Designing a minibinder for a non-heme iron oxygenase ferredoxin subunit

The target is the non-heme iron oxygenase ferredoxin subunit from a Myxococcales bacterium.

Target sequence: MATSMLVPKEGRARMTNEILSVDIGELAPGEMKAVQHAGLSVLICNVDGEFYALENECSHAAVPLDEGTLRGCELECDFHGALFDVRSGKALAMPATVAVRVFAVERRGRVLSIRV

Starting binder sequence: SREMLREILEYVEMKIEEKLGVKVKFPEELIREIENALETSKSNEEFLERVRSELREFFKSVPELSPEKVEKAAEKSMKIMRMFARKYGVNQ

The predicted pose of the binder on its target:
């Protein structure tokens, strides 16, 4: 517990719980939008009215995922064909083997709150 | 690495053609200048500025690219190159 005495309630075990608010505008189903926040590129995907957010970098090779193609929940990086599930970030096909980071999202009208 | 850099530059060529409808092929001498920039720059900031300068001058020389398209090509290229540099750039 060194823990509880001099240190702040570091028992907020979460690191930084920053909320990124994004106006999703007219992001239609099947569309994607990249936003920048503090050196992080976040990719927002609309899958049939459900919104997901993930890190906008292919884990196989450092290229932007928003340059790829979204089909349903599957995002193809078109550099070498890596495939990801945008709901979980899971790599679905070679050459990708490492998941991309996903972020929790909440929608309030045209504003999407993303926990980064 | 030099092989990854060349693959990324080919990818940039592809994305420019896809976005702007103009086929571009980076000359070998330009590729070598960018390779040299990667090896001799002191920081990613310096590397990326050298890349931007080289690519912009090349795009200005392409007759099929209007001034507006030159800027769009540069923007697309640097979006990709910045991400390359984060992972494979100076001091990597």

Every structure and every change in binding described here is a computer prediction, and none has been measured.

Problem 1. The parent sequence is the best binder so far, initially the starting one. What happens when it takes Y to L at position 11 and K to H at position 15, both in helix 1, with I to Y at position 80 in helix 4?

Solution. Predicted binding is weaker, and the mutations are discarded. In the parent, Y11 lies against target V63, D78 and F79 and hydrogen-bonds to D78. Binder K15 forms salt bridges with target E67 and D78 and a hydrogen bond to the E67 backbone, while binder I80 rests on target P64. The variant cannot be placed reliably. Leucine has no hydroxyl, histidine is mostly uncharged and tyrosine is bulky, but this step cannot separate their effects.

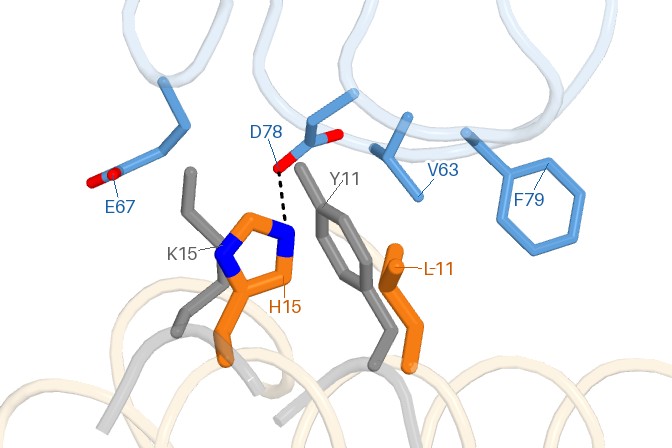
Y to L at position 11 and K to H at position 15 near target V63, E67, D78 and F79, with old side chains in gray, new ones in orange and target residues in blue. Dashes in these pictures mark polar contacts in a single prediction; some don't hold up in repeat predictions, and the text doesn't count them.

Problem 2. How does the binder respond to K to N at position 76, in helix 4?

Solution. Predicted affinity falls, so the lysine stays. Binder K76 touches target E67 and makes a salt bridge with it, whereas the variant has no trustworthy placement. Asparagine is shorter and neutral, so losing that charge pair is a likely cause.

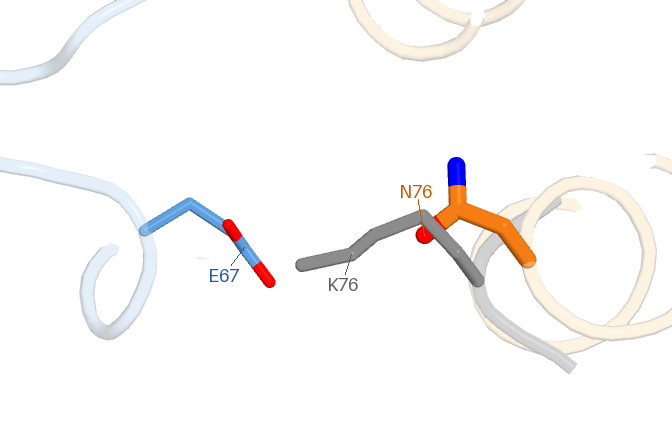
K to N at position 76, beside target E67.

Problem 3. What follows from Y to L at position 11, together with K to M at position 79 and K to H at position 87 in helix 4?

Solution. Predicted binding is much weaker, and the parent sequence stands. Besides the Y11 contacts, this step puts at risk the salt bridges from binder K79 to target D66 and E67, the contact of K79 with target P64, and that of binder K87 with target A62. The variant's position is uncertain. Removing positive charge opposite an acidic surface may contribute, as may losing the tyrosine, but no single mutation can be blamed.

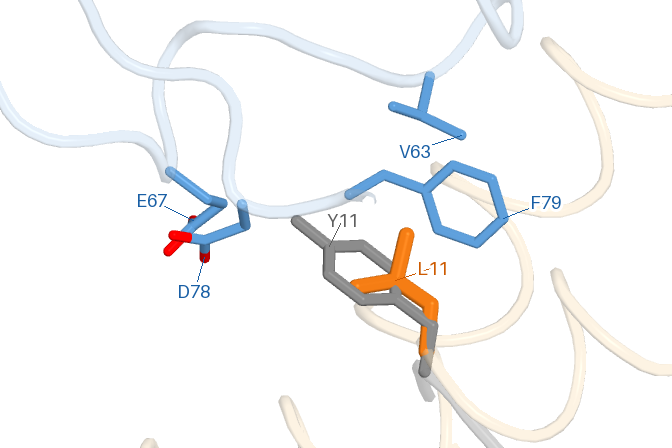
Y to L at position 11, with target V63, E67, D78 and F79.

Problem 4. What is the effect of E to L at position 7, in helix 1?

Solution. Predicted affinity drops, and the mutation is set aside. Binder E7 lies against target F79. Leucine might seem a natural partner for an aromatic ring, yet no dependable binding arrangement emerges. The old contact does not explain this, though the acidic group may matter.

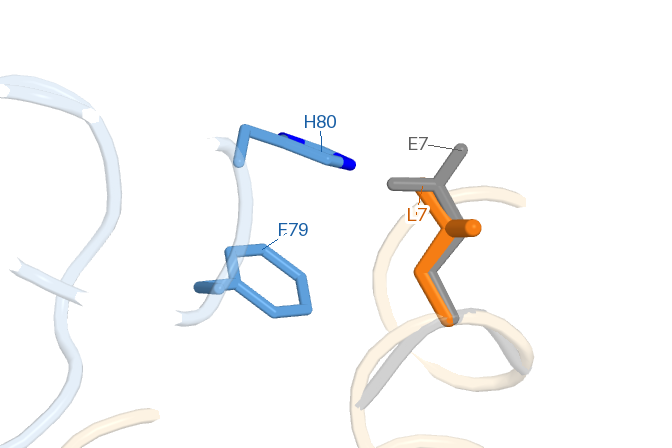
E to L at position 7 near target F79 and H80, with the variant laid onto the earlier design's pose.

Problem 5. How does Y to F at position 88, in helix 4, affect the binder?

Solution. The result is weaker predicted binding, so the tyrosine remains. Binder Y88 only grazes target H60, A61 and A62, yet removing its hydroxyl leaves the complex poorly defined. Such faint contacts offer little explanation, although the position may prefer a polar group.

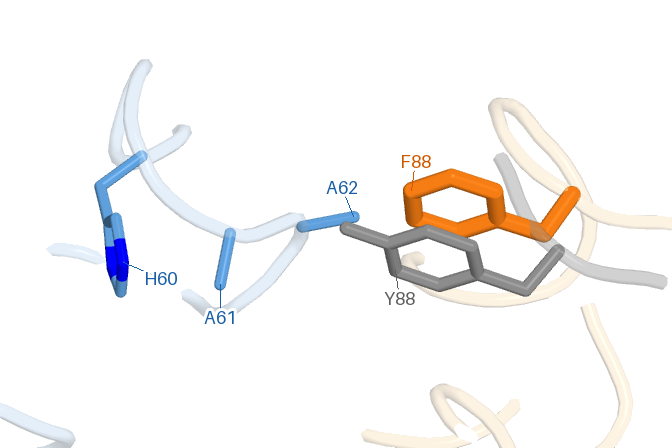
Y to F at position 88, near target H60, A61 and A62.

Problem 6. What does I to L at position 80 do?

Solution. Predicted binding is about the same, and the parent sequence is retained. Both side chains rest on target P64, as suits hydrophobic residues of equal size. Elsewhere, binder I8 moves from target F79 to V63, binder E10 reaches F79 and binder Y11 reaches P64, while binder K15 loses its close contact and backbone hydrogen bond with target E67. These gains and losses may cancel.

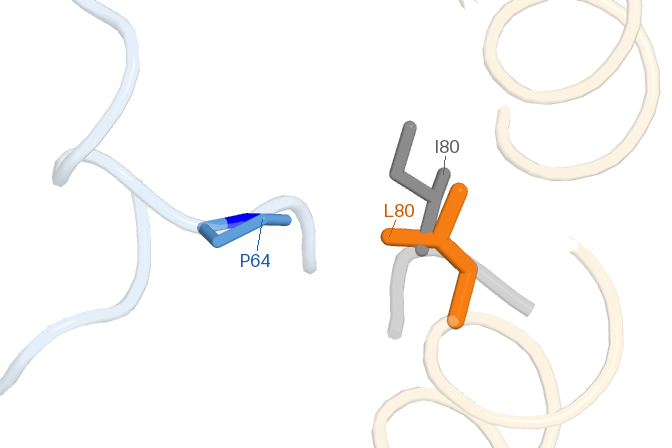
I to L at position 80, beside target P64.

Problem 7. What comes of I to P at position 8 and E to Q at position 10 in helix 1, with R to N at position 86 in helix 4?

Solution. Predicted affinity rises, and all three mutations enter the parent sequence. The binder shifts on the target. Where I8 lay against target F79, P8 only brushes target A62 and V63. Binder Q10 now meets F79, whereas E10 had no lasting contact, and position 86 trades a salt bridge with target E57 for contact with target G39.

Binder E7, Y11 and M14 also gain contacts with target A61, P64 and F79, respectively. In exchange, binder K15 loses its hydrogen bond to the target E67 backbone, and binder K76 and K79 no longer nestle against target E67 and P64. A better fit of helix 1 around F79 may account for the gain, but the credit belongs to the mutations as a group.

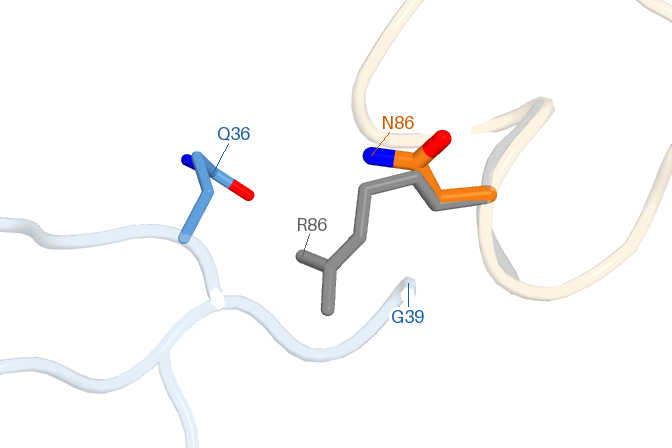
R to N at position 86 near target Q36 and G39, with the old binder laid onto the new pose.

Problem 8. How does the binder fare with E to D at position 7?

Solution. Predicted binding is stronger, and D7 is carried forward. Both acids touch target A61 and F79, so the contacts alone do not explain the gain. Aspartate keeps the charge on a side chain one carbon shorter, which may fit this spot more neatly.

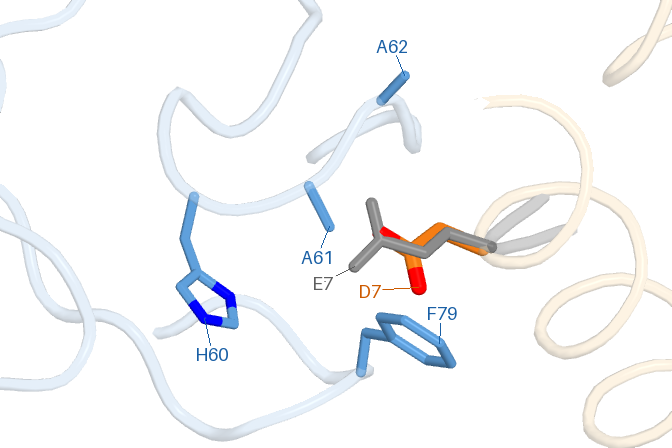
E to D at position 7, with target H60, A61, A62 and F79.

Problem 9. What happens with P to A at position 8, K to N at position 76 and K to R at position 79?

Solution. Predicted affinity falls sharply, and none of these is kept. Binder A8 skims only target A62, where P8 also brushed V63. Binder N76 gives up the salt bridge to target E67, and binder K15 loses close contact with that residue. Binder R79 pairs with both target D66 and E67, where K79 paired with D66 alone, but this does not rescue the variant. Step 2 makes the loss of K76 a suspect, though the other mutations may share the cost.

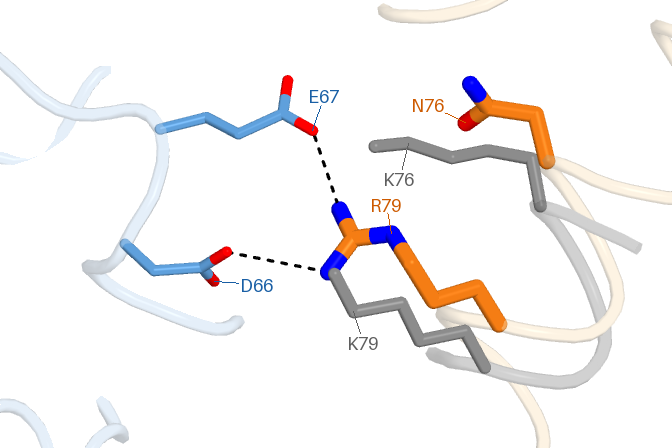
K to R at position 79 and K to N at position 76, with target D66 and E67.

Problem 10. What is the outcome of M to Y at position 83, in helix 4?

Solution. Predicted binding weakens greatly, so the methionine stays. Binder M83 fits against target N56 and P64, while the tyrosine variant finds no reliable placement. A flexible methionine can mold itself to these loop residues, and a broad, rigid ring probably cannot.

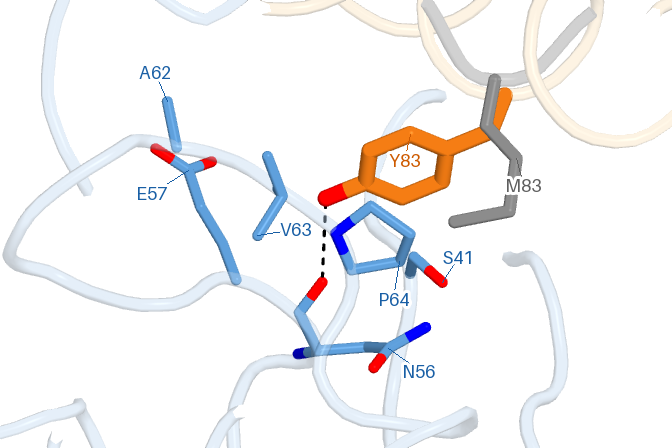
M to Y at position 83, among target S41, N56, E57, A62, V63 and P64.

Problem 11. What does K to L at position 87 do to the complex?

Solution. There is a large fall in predicted affinity, and the mutation is rejected. In the current parent, K87 forms salt bridges with target E55, on a strand, and E57, in a loop. Leucine still touches E57 but pairs with neither charge. This acidic patch appears to need a positive partner, and contact alone is a poor substitute.

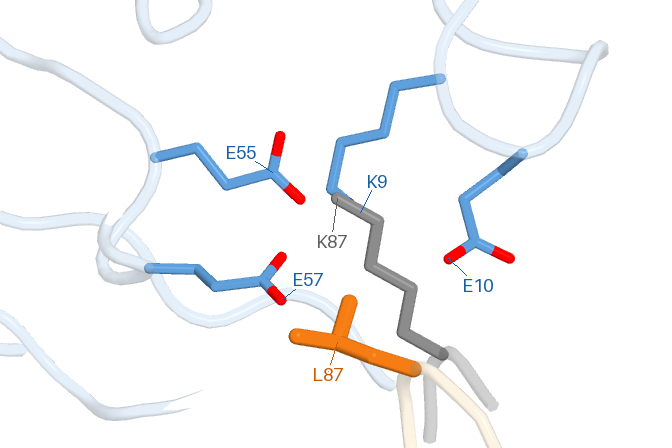
K to L at position 87, with target K9, E10, E55 and E57.

Problem 12. How does K to R at position 15 turn out?

Solution. Predicted binding is weaker, and K15 is retained. Arginine keeps the contact with target E67 and the salt bridges to E67 and D78, but binder K76 loses its own bridge to E67. The larger charged group may crowd out that neighbor, so preserving charge does not guarantee an equivalent interface.

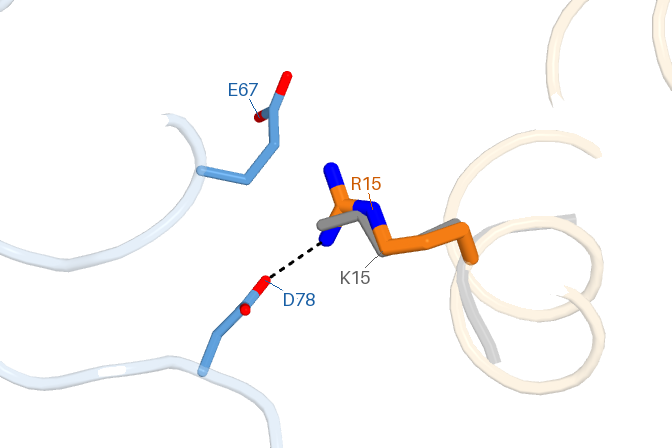
K to R at position 15, with target E67 and D78.

Problem 13. What is the effect of Y to N at position 88?

Solution. Predicted affinity is essentially unchanged, so the parent sequence stays. Binder Y88 now hydrogen-bonds to target E57 and lies against E57 and A62. Asparagine keeps only the hydrogen bond. Also lost are the salt bridges from binder K79 to target D66 and from binder K87 to target E57, and the contact of binder M83 with target N56. The tolerance suggests that hydrogen bonding matters more at position 88 than a large ring does.

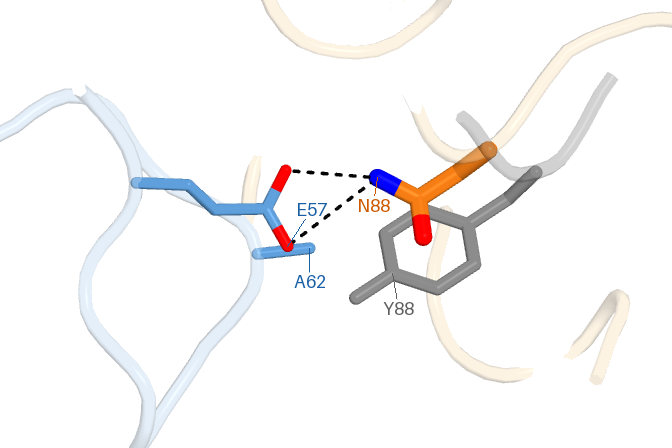
Y to N at position 88, beside target E57 and A62.

Problem 14. What follows from D to T at position 7?

Solution. Predicted binding is far weaker, and the aspartate is kept. Threonine touches the same target residues, A61 and F79, so the contacts do not reveal the cause. Both neutral replacements tried here, leucine and threonine, do worse than the acid they replace. This suggests that negative charge helps, even without a visible salt bridge.

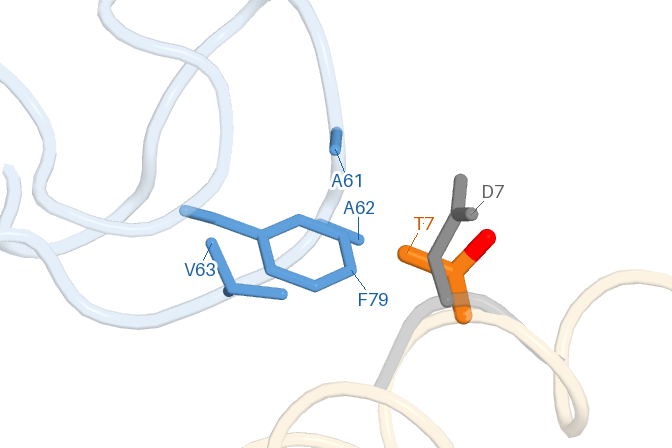
D to T at position 7, with target A61, A62, V63 and F79.

Problem 15. How does the binder respond to M to W at position 14, in helix 1?

Solution. Predicted affinity declines, and the mutation is dropped. Binder M14 lies across target D78 and F79, but tryptophan keeps only F79. As at position 83, a large rigid ring seems to follow the target's surface less well than methionine.

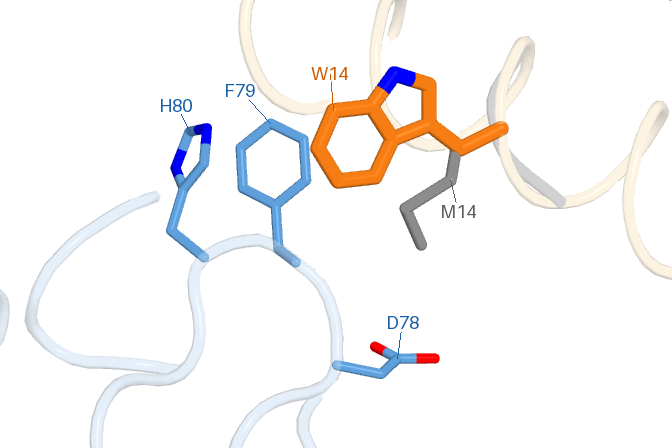
M to W at position 14 near target D78, F79 and H80, with the old binder laid onto the new pose.

Problem 16. What comes of N to L at position 86?

Solution. Predicted binding holds about level, and N86 remains. Asparagine touches target G39, and leucine extends this contact to the target's strand residues Q36 and S41. Those partners are polar, which may be why extra hydrophobic contact brings no clear benefit.

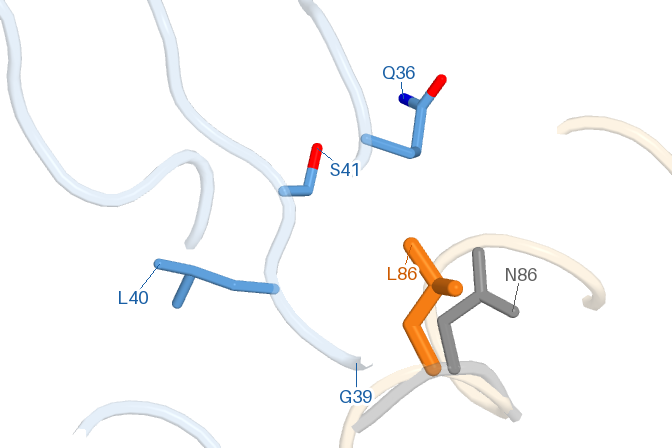
N to L at position 86 near target Q36, G39, L40 and S41, with the old binder laid onto the new pose.

Problem 17. What happens with Y to H at position 88?

Solution. Predicted affinity rises, and H88 joins the parent sequence. Histidine keeps the hydrogen bond and close contact with target E57. It gives up target A62, and binder K79 loses its salt bridge to target D66. A compact polar ring may suit E57 best. That reading fits the other variants: asparagine hydrogen-bonds without lying against E57 and breaks even, while phenylalanine, tried in the starting binder, cannot make the bond and does worse.

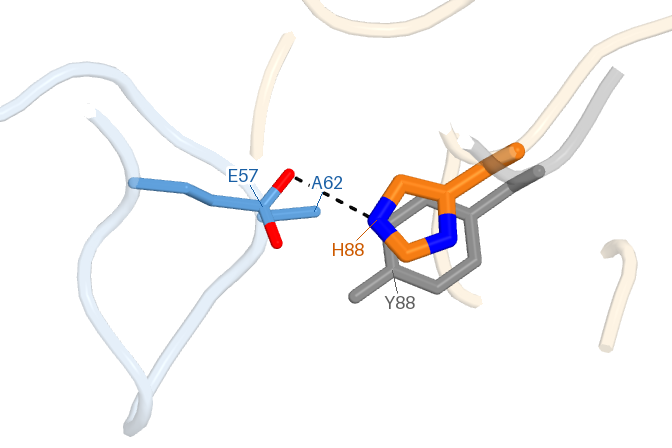
Y to H at position 88, beside target E57 and A62.

Problem 18. What does K to L at position 15 do?

Solution. Predicted binding is much weaker, so the lysine stays. Leucine touches target E67 and F79 but loses the salt bridges to E67 and D78. The binder shifts, taking its D7 away from target A61 and F79 and its Q10 away from F79. New contacts from binder Y11 to target A61 and from binder K19 to target E67, including a backbone hydrogen bond, do not compensate. Together with the arginine result, this suggests that both the charge and the slim shape of K15 help hold helix 1 in place.

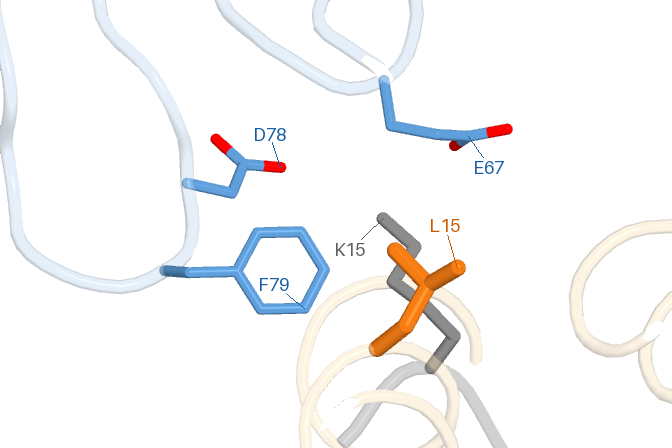
K to L at position 15, with target E67, D78 and F79.

Problem 19. How does K to I at position 19, in helix 1, affect the binder?

Solution. Predicted affinity hardly moves, and the parent sequence is retained. Binder K19 forms a salt bridge with target E67, while isoleucine makes no lasting contact. The bridge may be dispensable because binder K15 and K76 already pair with E67.

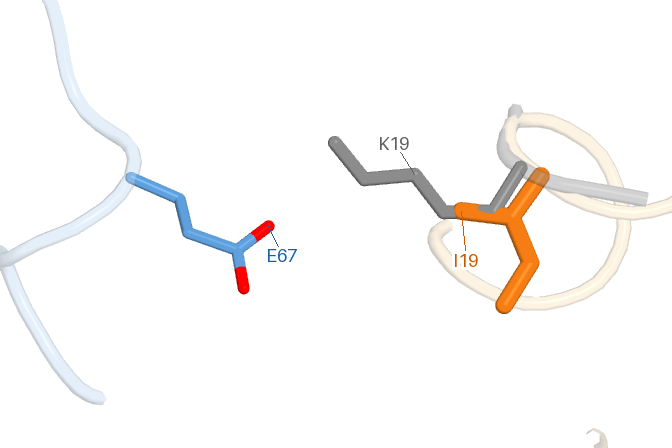
K to I at position 19, near target E67.

The best design overall is the one from step 17. It carries E to D at position 7, I to P at position 8, E to Q at position 10, R to N at position 86 and Y to H at position 88. Its predicted binding is far stronger than that of the starting binder, and its interface is modelled with confidence.

Final binder sequence: SREMLRDPLQYVEMKIEEKLGVKVKFPEELIREIENALETSKSNEEFLERVRSELREFFKSVPELSPEKVEKAAEKSMKIMRMFANKHGVNQ

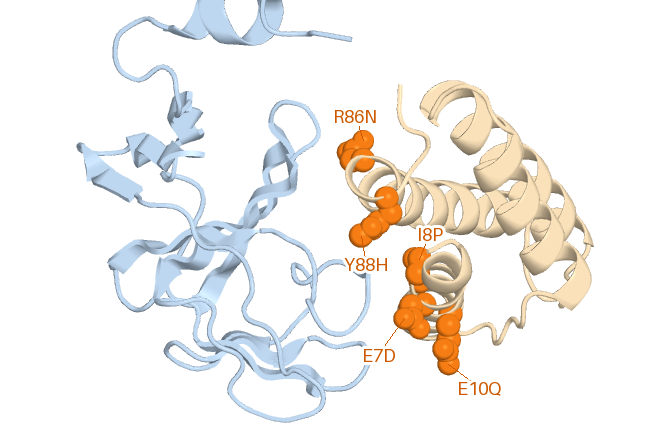
The whole final complex, with the target in pale blue, the binder in pale orange and the side chains that differ from the start as orange spheres.

The predictions favor a binder that lays two helices across the target's loops, covering the nonpolar stretch from A61 to P64 and the ring of F79 while meeting the nearby acids with lysines. In helix 1, they favor a short acid at position 7 and a flexible methionine at position 14, both against target F79. Binder Y11 spans target V63, P64, D78 and F79, though it is never mutated alone, and P8 and Q10 are supported only as a group with N86. Position 15 does best with lysine, pairing with target E67 and D78.

In helix 4, the predictions favor lysine at position 76 for target E67 and at position 87 for target E55 and E57. Target P64 suits isoleucine or leucine at position 80 and methionine at position 83, with binder F84 covering target A62 nearby. Position 88 prefers a hydrogen-bonding partner for target E57, with histidine the best of those tried. Positions 19 and 86 appear more forgiving. The changes to avoid, on these predictions, are neutral residues at position 7, large aromatic rings at positions 14 and 83, arginine at position 15, phenylalanine at position 88, and loss of the positive charge at position 15, 76 or 87.